This post follows a nanobody as mutations are tried on it, a few at a time, against a PRC-barrel domain containing protein from Streptomyces. No experiment was run: the structures and the effects on binding are all computational predictions.

Target sequence: MADDLWSYSPTCGHRSGMDLAGWSVMATDGFVGRVDEHSEEAGDAHLVLDAGAWIFGRLLIPASAVVRCEPEERTIRLGLSRGQVEDAPQHLTETDRADRQYREDVAAYFVAAARARRSAAS
Starting nanobody: QVQLQESGGGLVAAGGSLRLSCAASGNLDSFATMGWYRQAPGKERELVASIQSNGTKNYADSVKGRFTISRDNAKNTVYLAMASLKPEDTAVYYCAARERISKIPDEDIRTAGLYWGQGTQVTVSS

Predicted structure:
Amino acid sequence: MADDLWSYSPTCGHRSGMDLAGWSVMATDGFVGRVDEHSEEAGDAHLVLDAGAWIFGRLLIPASAVVRCEPEERTIRLGLSRGQVEDAPQHLTETDRADRQYREDVAAYFVAAARARRSAAS
Amino acid sequence: QVQLQESGGGLVAAGGSLRLSCAASGNLDSFATMGWYRQAPGKERELVASIQSNGTKNYADSVKGRFTISRDNAKNTVYLAMASLKPEDTAVYYCAARERISKIPDEDIRTAGLYWGQGTQVTVSS
Repeated sequence: MADDLWSYSPTCGHRSGMDLAGWSVMATDGFVGRVDEHSEEAGDAHLVLDAGAWIFGRLLIPASAVVRCEPEERTIRLGLSRGQVEDAPQHLTETDRADRQYREDVAAYFVAAARARRSAAS
Repeated sequence: QVQLQESGGGLVAAGGSLRLSCAASGNLDSFATMGWYRQAPGKERELVASIQSNGTKNYADSVKGRFTISRDNAKNTVYLAMASLKPEDTAVYYCAARERISKIPDEDIRTAGLYWGQGTQVTVSS
């Protein structure tokens, strides 16, 4: 399968050129933080989540985890629970975020999380 | 109330080693992430190292390769092993812990569930 992980779903309402910085991020069961940075670069679309009270690091969230963009509320909705978001691998610096092993760990985590969601739904 | 108790600080010569301990009054599984911050005089508090409940570790660039964070769930303790210490590592070191957000009401996630120890002084002499 091509790496769809780093692409927005065509149905989530994301449009090229949106500025998502500072938007609220909602898991299926509540608030998990705000968008710090984001990219829509082809094959590398993602959010960087700043939880505020999570003083230890930031999260790299692949764009495929986004189920809905809500511009009126400035809100991103993820297809994951708060616990799942919280357990994603954290990073401290921009250099750490670019690290190949970290990127692979994030990818593996979210692939597994997406698989679990599909199994529970069937 | 969760309490965090640091120990193991002190005076050490450059090139030396110390191990800091942070004992928690509760079960470490209650925390999504634990870690160590430090604050040198005149500087802001900076994150030194963190460990997530899943075992993922992070380190500030200034300490990579010299410091190791670990946790022992049976003892409810997080450790910071510091080797090859430099005078620049002189600071008050604080243990910090973040409660799992699944246990915190939505609106409190930004302001609640964060705990700090009292701090322990590390002084590295040249």

Residues are numbered sequentially along each chain, not by an antibody scheme. In the starting model, CDR1 and CDR2 meet a loop and helix edge of the target. Binder Thr33 and Ser50 pack against target Phe56, while binder Gln52 and Asn54 hydrogen-bond to the backbone around target Asp87 to Gln90. CDR3 reaches further. Its Arg100 forms a salt bridge with target Asp87, Ile101 lies against target Trp54, Arg82 and Glu86, and Asp106 pairs with target Arg82. This design is the first template, and a variant replaces it only if it is predicted to do better.

Problem: What happens to the template with Q52D/N54H/R110L, two mutations in CDR2 and one in CDR3?

Solution: The variant is predicted to destabilize the complex, so the template stays. Gln52 had hydrogen bonds to the backbone of target Ala88 and Gln90, and Asp52 keeps only faint contact there. His54 retains the bond to the backbone of target Asp87, and Leu110 gains packing on target Phe31 and Arg34. A likely reason is that a shorter, negatively charged side chain suits position 52 poorly, close to target Asp87.

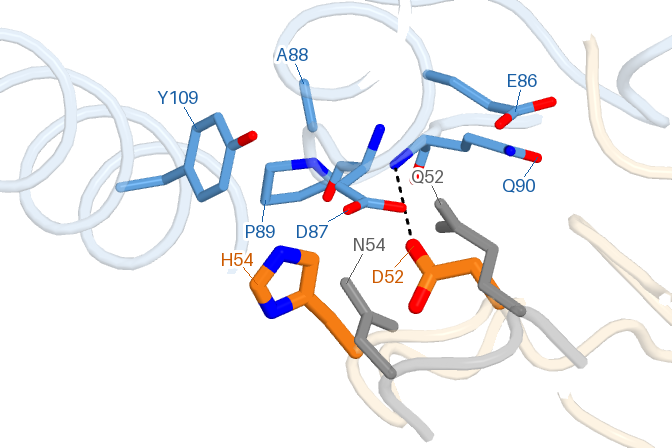
Q52D and N54H near target Asp87, Ala88, Pro89 and Gln90, with the old side chains gray, the new ones orange and the target's residues blue. The close-ups each come from a single predicted structure, whose polar contacts are dashed; only those that persist from model to model count as bonds in the text.

Problem: How does the same template respond to T33R/R98M/R110D, one mutation in CDR1 and two in CDR3?

Solution: A strong destabilization is predicted, and the template is kept. Thr33 packed against target Phe56 and hydrogen-bonded to target Gln90, while Arg98 bonded to the backbone of target Ala53 and lay against target Trp54. The model does not place the three new side chains reliably, so their contacts cannot explain the result. Bulk at position 33 may be part of it.

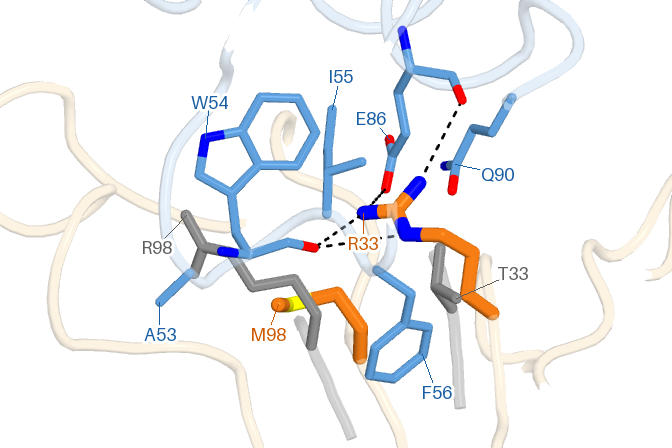
T33R and R98M, drawn with target Ala53, Trp54, Phe56 and Gln90.

Problem: Can leucine replace Tyr59 in CDR2 while lysine replaces Arg100 in CDR3, as Y59L/R100K?

Solution: This variant is predicted to destabilize the complex and is not carried forward. Position 59 had only faint target contact before and has little after. At position 100, the salt bridge with target Asp87 disappears, and Lys100 rests against target Glu86 instead. Lysine keeps the positive charge, so charge alone may not be enough here, though the two mutations were not separated.

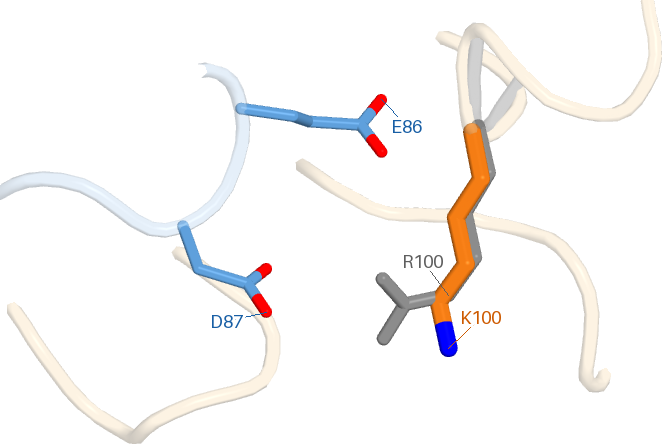
R100K beside target Glu86 and Asp87.

Problem: What do the neighboring CDR3 mutations I101H/S102K do to the template?

Solution: They are predicted to destabilize the complex, leaving the template in place. Ile101 packed against target Trp54, Arg82 and Glu86. His101 loses the tryptophan but keeps the other two, along with the hydrogen bond from its own backbone to Glu86. Lys102 now grazes target Arg82, and binder Tyr37 no longer packs on target Phe56. The more polar histidine is probably a weaker partner for the hydrophobic part of this surface.

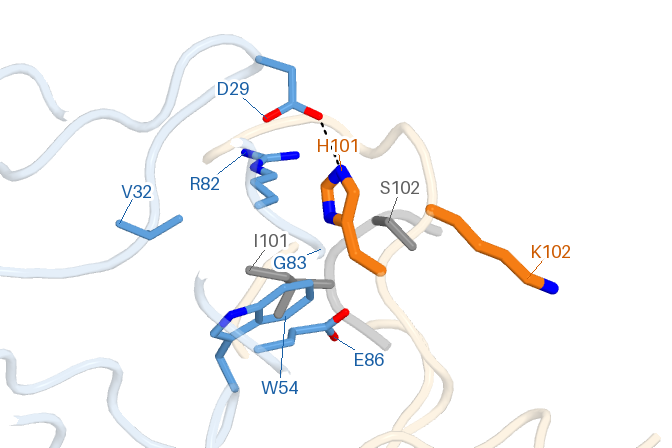
I101H and S102K near target Trp54, Arg82 and Glu86.

Problem: What if CDR3 takes a proline and a reshaped hydrophobic side chain, as A97P/I104L?

Solution: The complex is predicted to be destabilized, and the template is unchanged. Ala97 had slight contact with target Phe56, which Pro97 loses. Leu104 keeps the hydrogen bond from its backbone to target Arg82. These contacts explain little. Proline restricts the backbone, which might disturb the loop, but nothing here confirms it.

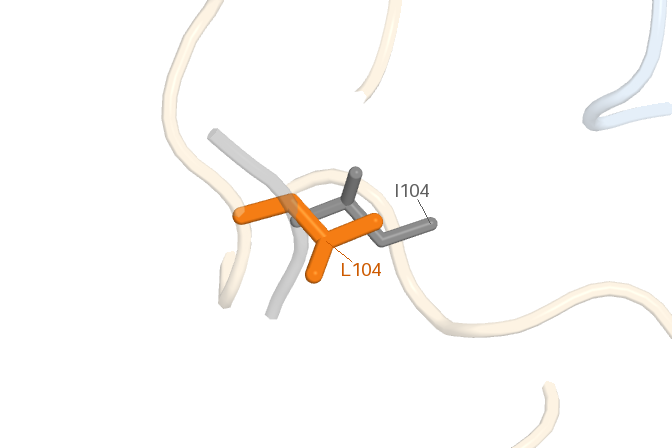
I104L in CDR3, with no target residue close enough to be drawn.

Problem: Is there room for larger side chains at the base of CDR3, with A96F/A97M?

Solution: The prediction is that this variant destabilizes the complex, so it is set aside. Phe96 still packs against target Phe56, as Ala96 did, while Met97 drops the faint contact made by Ala97. Elsewhere, binder Asp61 gains contact with target Thr93. The contacts do not account for the result, although crowding by the larger side chains is possible.

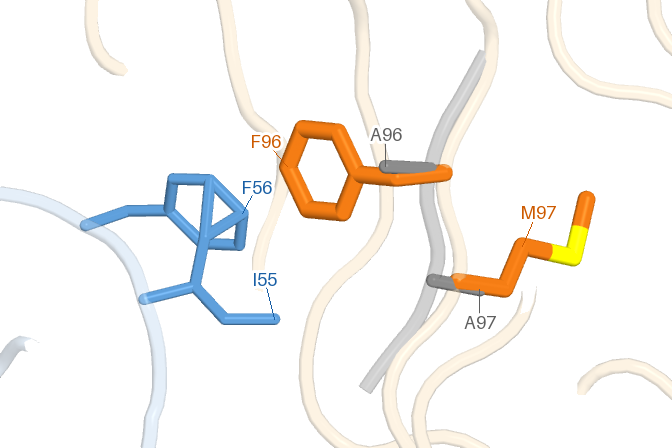
A96F and A97M beside target Ile55 and Phe56.

Problem: How does the template fare when two CDR3 residues become small and polar, as R100S/S102N?

Solution: It is predicted to lose stability in complex with the target, and the mutations are dropped. Ser100 hydrogen-bonds to target Glu86 but cannot replace the salt bridge between Arg100 and target Asp87. Asn102 moves from the edge of Glu86 to that of target Arg82. Binder Thr33 and Asn58 also lose their hydrogen bonds at target Gln90. Losing a positive charge beside two acidic residues is the likeliest cost.

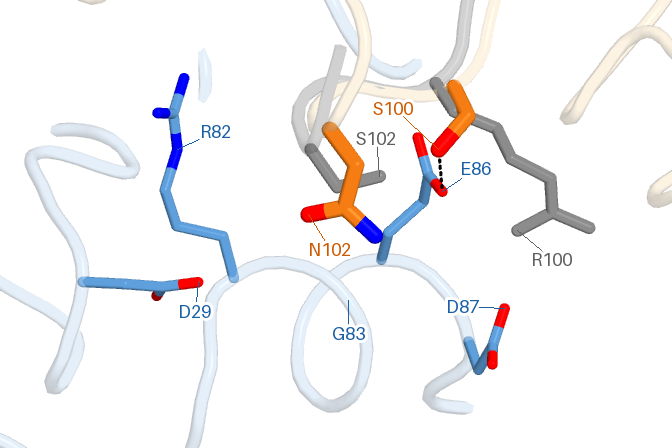
R100S and S102N near target Arg82, Glu86 and Asp87.

Problem: What is the effect of three CDR3 mutations together, S102E/I109V/R110L?

Solution: This variant is predicted to stabilize the complex, and it becomes the new template. Arg110 only grazed target Ala53, whereas Leu110 packs against target Phe31 and Arg34. Val109 keeps its packing on Phe31 but gives up target Trp54, and Glu102 has no lasting target contact. The added hydrophobic packing at 110 may help, but the three mutations are not separated.

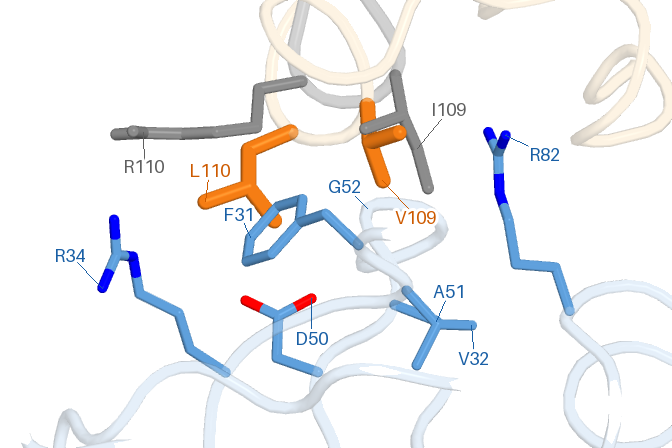
I109V and R110L around target Phe31 and Arg34.

Problem: Starting from this new template, what do G35S/Y59F/D106Y do, with one mutation in each CDR?

Solution: They are predicted to destabilize the complex strongly, so the template holds. Asp106 had a salt bridge with target Arg82 and a hydrogen bond to the backbone of target Phe31. Tyr106 only packs against Arg82. Ser35 gains packing on target Phe56, while Phe59 still has just faint contact with target Leu92. Losing the negative charge opposite Arg82 probably matters, but other contacts fall away too, including Thr33's hydrogen bond to target Gln90.

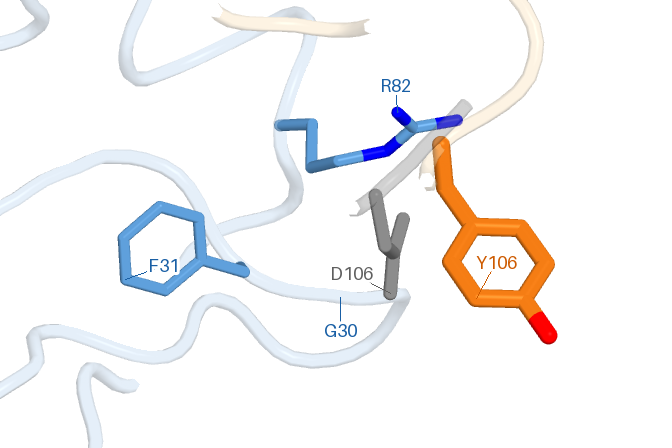
D106Y near target Gly30, Phe31 and Arg82.

Problem: Can the template tolerate two trimmed side chains, S50G in CDR2 and I101V in CDR3?

Solution: A strong destabilization is predicted, and neither mutation is kept. Gly50 has almost none of Ser50's packing on target Phe56. Val101 loses target Val32 but touches target Trp54, and it preserves both backbone hydrogen bonds, to target Arg82 and Glu86. Binder Arg98 also comes away from Phe56. Glycine has no side chain to offer an aromatic ring, a plausible part of the loss.

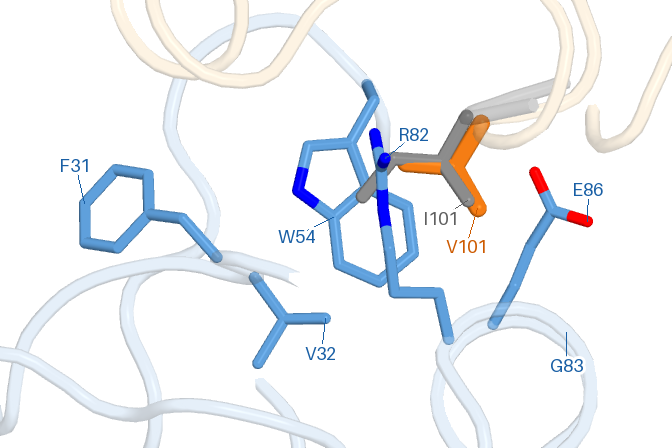
I101V near target Val32, Trp54, Arg82 and Glu86.

Problem: What if CDR3 swaps a charge for an aromatic ring and reshapes its neighbor, as R100Y/I101L?

Solution: The variant is predicted to destabilize the complex, and the template remains. Arg100 formed salt bridges with target Glu86 and Asp87, while Tyr100 merely packs against Glu86. Leu101 keeps target Val32, Glu86 and its backbone hydrogen bonds but loses its packing on target Arg82. Binder Gln52 gains a bond to the backbone of Glu86. An uncharged ring probably cannot make up for arginine's charge at this acidic site.

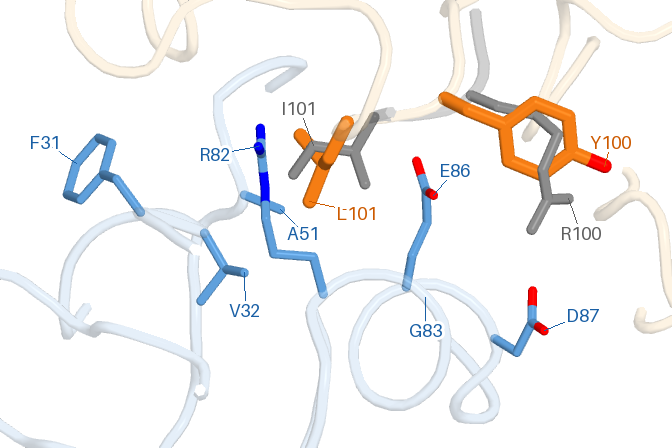
R100Y and I101L near target Val32, Arg82, Glu86 and Asp87.

Problem: What happens when CDR2 receives a tyrosine and CDR3 a branched side chain, as T56Y/L114I?

Solution: The pair is predicted to stabilize the complex strongly, and it joins the template. Thr56 had no lasting target contact, but Tyr56 packs against target Pro89 and Asp105 and hydrogen-bonds to Asp105. Ile114 packs on target Ile55, just as Leu114 did. Binder Gln52 and Ser53 gain hydrogen bonds at target Asp87, although Ile101 and Ile104 lose theirs to target Arg82. Tyrosine's new contacts are a reasonable explanation, but the variant does not isolate them from L114I.

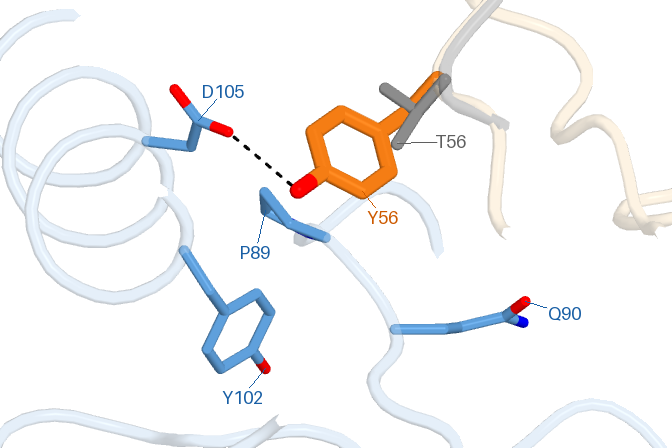
T56Y beside target Pro89, Tyr102 and Asp105.

Problem: With those mutations now in the template, what is the effect of Y59A/I101K/D106Q?

Solution: The complex is predicted to be strongly destabilized, so the template is retained. Lys101 gains a salt bridge with target Glu86 and a hydrogen bond to the backbone of target Ala51, but loses target Val32. Gln106 bonds to the backbone of target Phe31 yet lacks Asp106's salt bridge with target Arg82. The hydrogen bonds from Ser53 to target Asp87 and from Tyr56 to target Asp105 vanish as well. Removing the charge at 106 is a likely cost.

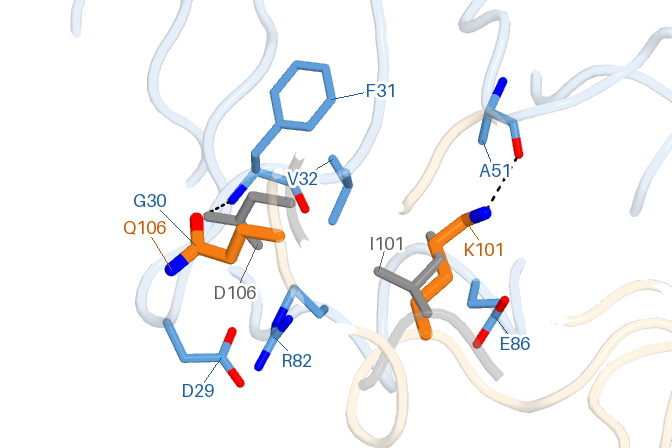
I101K and D106Q near target Phe31, Ala51, Arg82 and Glu86.

Problem: How does the template respond to G35I in CDR1 and L110D in CDR3?

Solution: This variant is predicted to destabilize the complex and goes no further. Leu110 packed against target Phe31, Arg34 and Asp50, and Asp110 manages only glancing contact in that area. Ile35 gains packing on target Phe56, but Ser50 loses its own, and Gln52 and Ser53 lose hydrogen bonds at target Asp87. Aspartate is probably too short and polar to replace leucine beside Phe31.

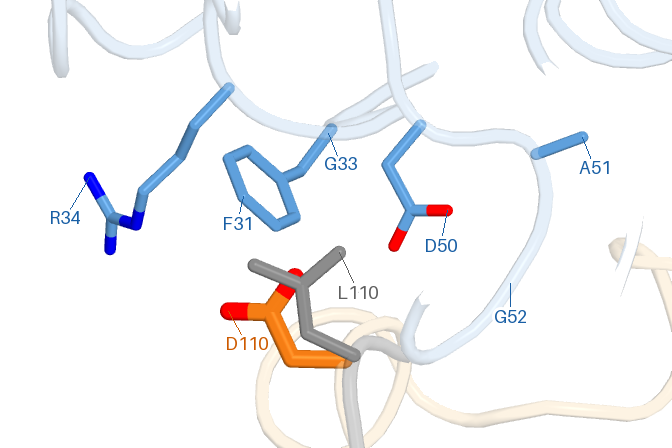
L110D near target Phe31, Arg34 and Asp50.

Problem: Would larger side chains in CDR1 and CDR3 serve the template, as T33Y/I101R/D106M?

Solution: The prediction is a strongly destabilized complex, and the template stands. This happens despite added contacts: Tyr33 touches target Phe56, Glu86 and Gln90, and Arg101 forms a salt bridge with Glu86. Met106 packs against target Gly30 and Phe31 but has no salt bridge with target Arg82. Binder Arg98 also loses packing on target Gly52 and Ala53. As an uncharged residue, methionine cannot answer Arg82, which may outweigh some of the gains.

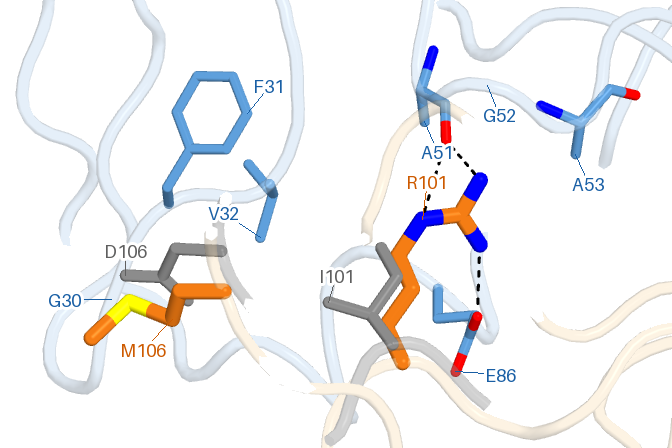
I101R and D106M near target Phe31, Ala51 and Glu86.

Problem: What changes with I101L/L110E, two mutations in CDR3?

Solution: Hardly anything overall: the variant is predicted to leave the stability of the complex about the same, and the template is not replaced. Leu101 keeps target Val32 and Glu86 and adds target Arg82. Glu110 still packs against target Phe31 and Arg34, now with a salt bridge to Arg34. Against this, Gln52 and Ser53 lose hydrogen bonds at target Asp87. Gains and losses may roughly cancel.

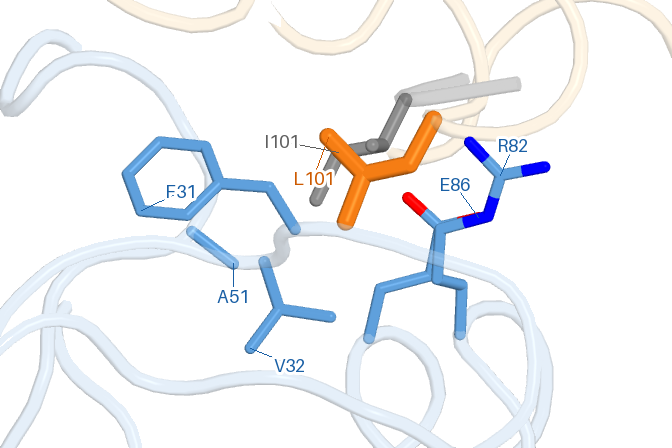
I101L near target Val32, Arg82 and Glu86.

Problem: What if Tyr56 in CDR2 becomes asparagine while Ala97 in CDR3 becomes leucine, as Y56N/A97L?

Solution: The variant is predicted to destabilize the complex and is rejected. Asn56 only brushes target Pro89, losing Tyr56's packing and its hydrogen bond with target Asp105. Leu97 has no more than Ala97's slight contact with target Phe56. Hydrogen bonds from Gln52 and Ser53 at target Asp87 are lost too. The missing aromatic ring is a likely contributor.

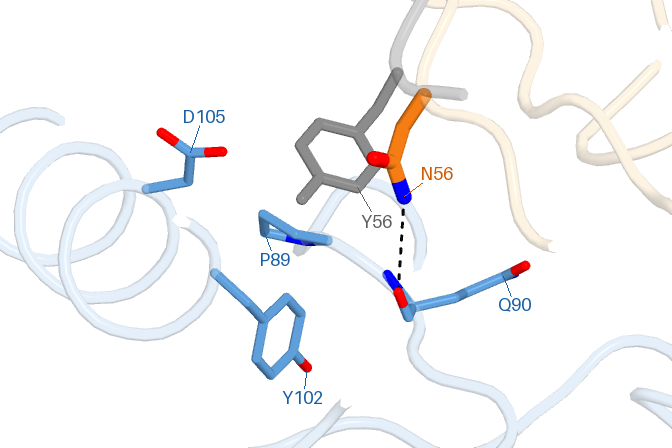
Y56N beside target Pro89 and Asp105.

Problem: Can three altered CDR3 side chains, R98Y/D106V/V109Y, improve the template?

Solution: No, they are predicted to destabilize the complex, and the template is kept. Tyr98 gains a hydrogen bond to target Glu86 but gives up Arg98's bonds to the backbone of target Ala51 and Gly52. Val106 still packs on target Phe31 without the salt bridge to target Arg82. Tyr109 spreads over target Phe31, Gly33, Arg34 and Asp50. The lost polar and charged contacts probably cost more than this extra packing returns.

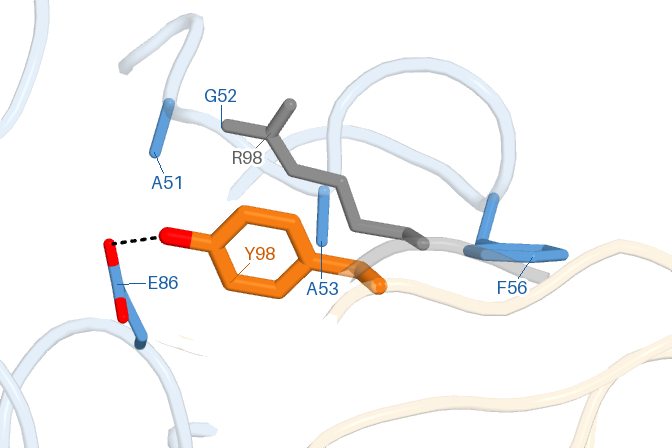
R98Y near target Ala51, Gly52, Phe56 and Glu86.

The best design overall is therefore the template that gained T56Y/L114I on top of S102E/I109V/R110L. It is predicted to be strongly stabilized relative to the starting complex.

Final nanobody: QVQLQESGGGLVAAGGSLRLSCAASGNLDSFATMGWYRQAPGKERELVASIQSNGYKNYADSVKGRFTISRDNAKNTVYLAMASLKPEDTAVYYCAARERIEKIPDEDVLTAGIYWGQGTQVTVSS

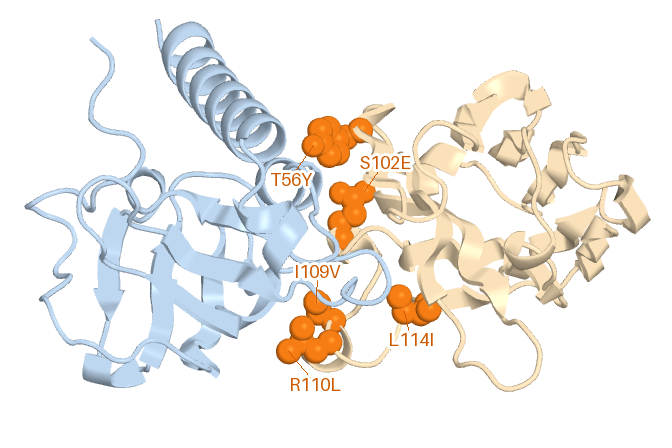
The whole final complex, with the target pale blue, the binder pale orange and the side chains that differ from the start shown as orange spheres.

What does this target want from a binder? The predictions favor matching its charges first. Position 100 faces target Glu86 and Asp87 and favors arginine: lysine, serine and tyrosine all appear in weaker variants. Position 106 faces target Arg82 and favors aspartate, since every variant without it is predicted to be worse. Both lessons come from combined mutations, so the size of each effect is uncertain.

Next comes shape. Small residues at 33 and 50 suit target Phe56, and more contact at 33 does not rescue the variant with tyrosine. Tyrosine at 56 looks valuable beside target Pro89 and Asp105, though its gain arrived together with L114I. Position 101 favors a hydrophobic side chain. Isoleucine is the safest choice, and leucine is tolerated in one pairing. At 110, leucine packs well against target Phe31 and Arg34. Glutamate may substitute there, but aspartate appears only in weaker variants.

Finally, keep the polar side chains that reach the target's backbone, especially Gln52 and Arg98. Avoid bulk at 96 and 97, where no larger residue tried is predicted to help. And do not judge a mutation by its new contacts alone: several variants gain them and are still predicted to bind less well.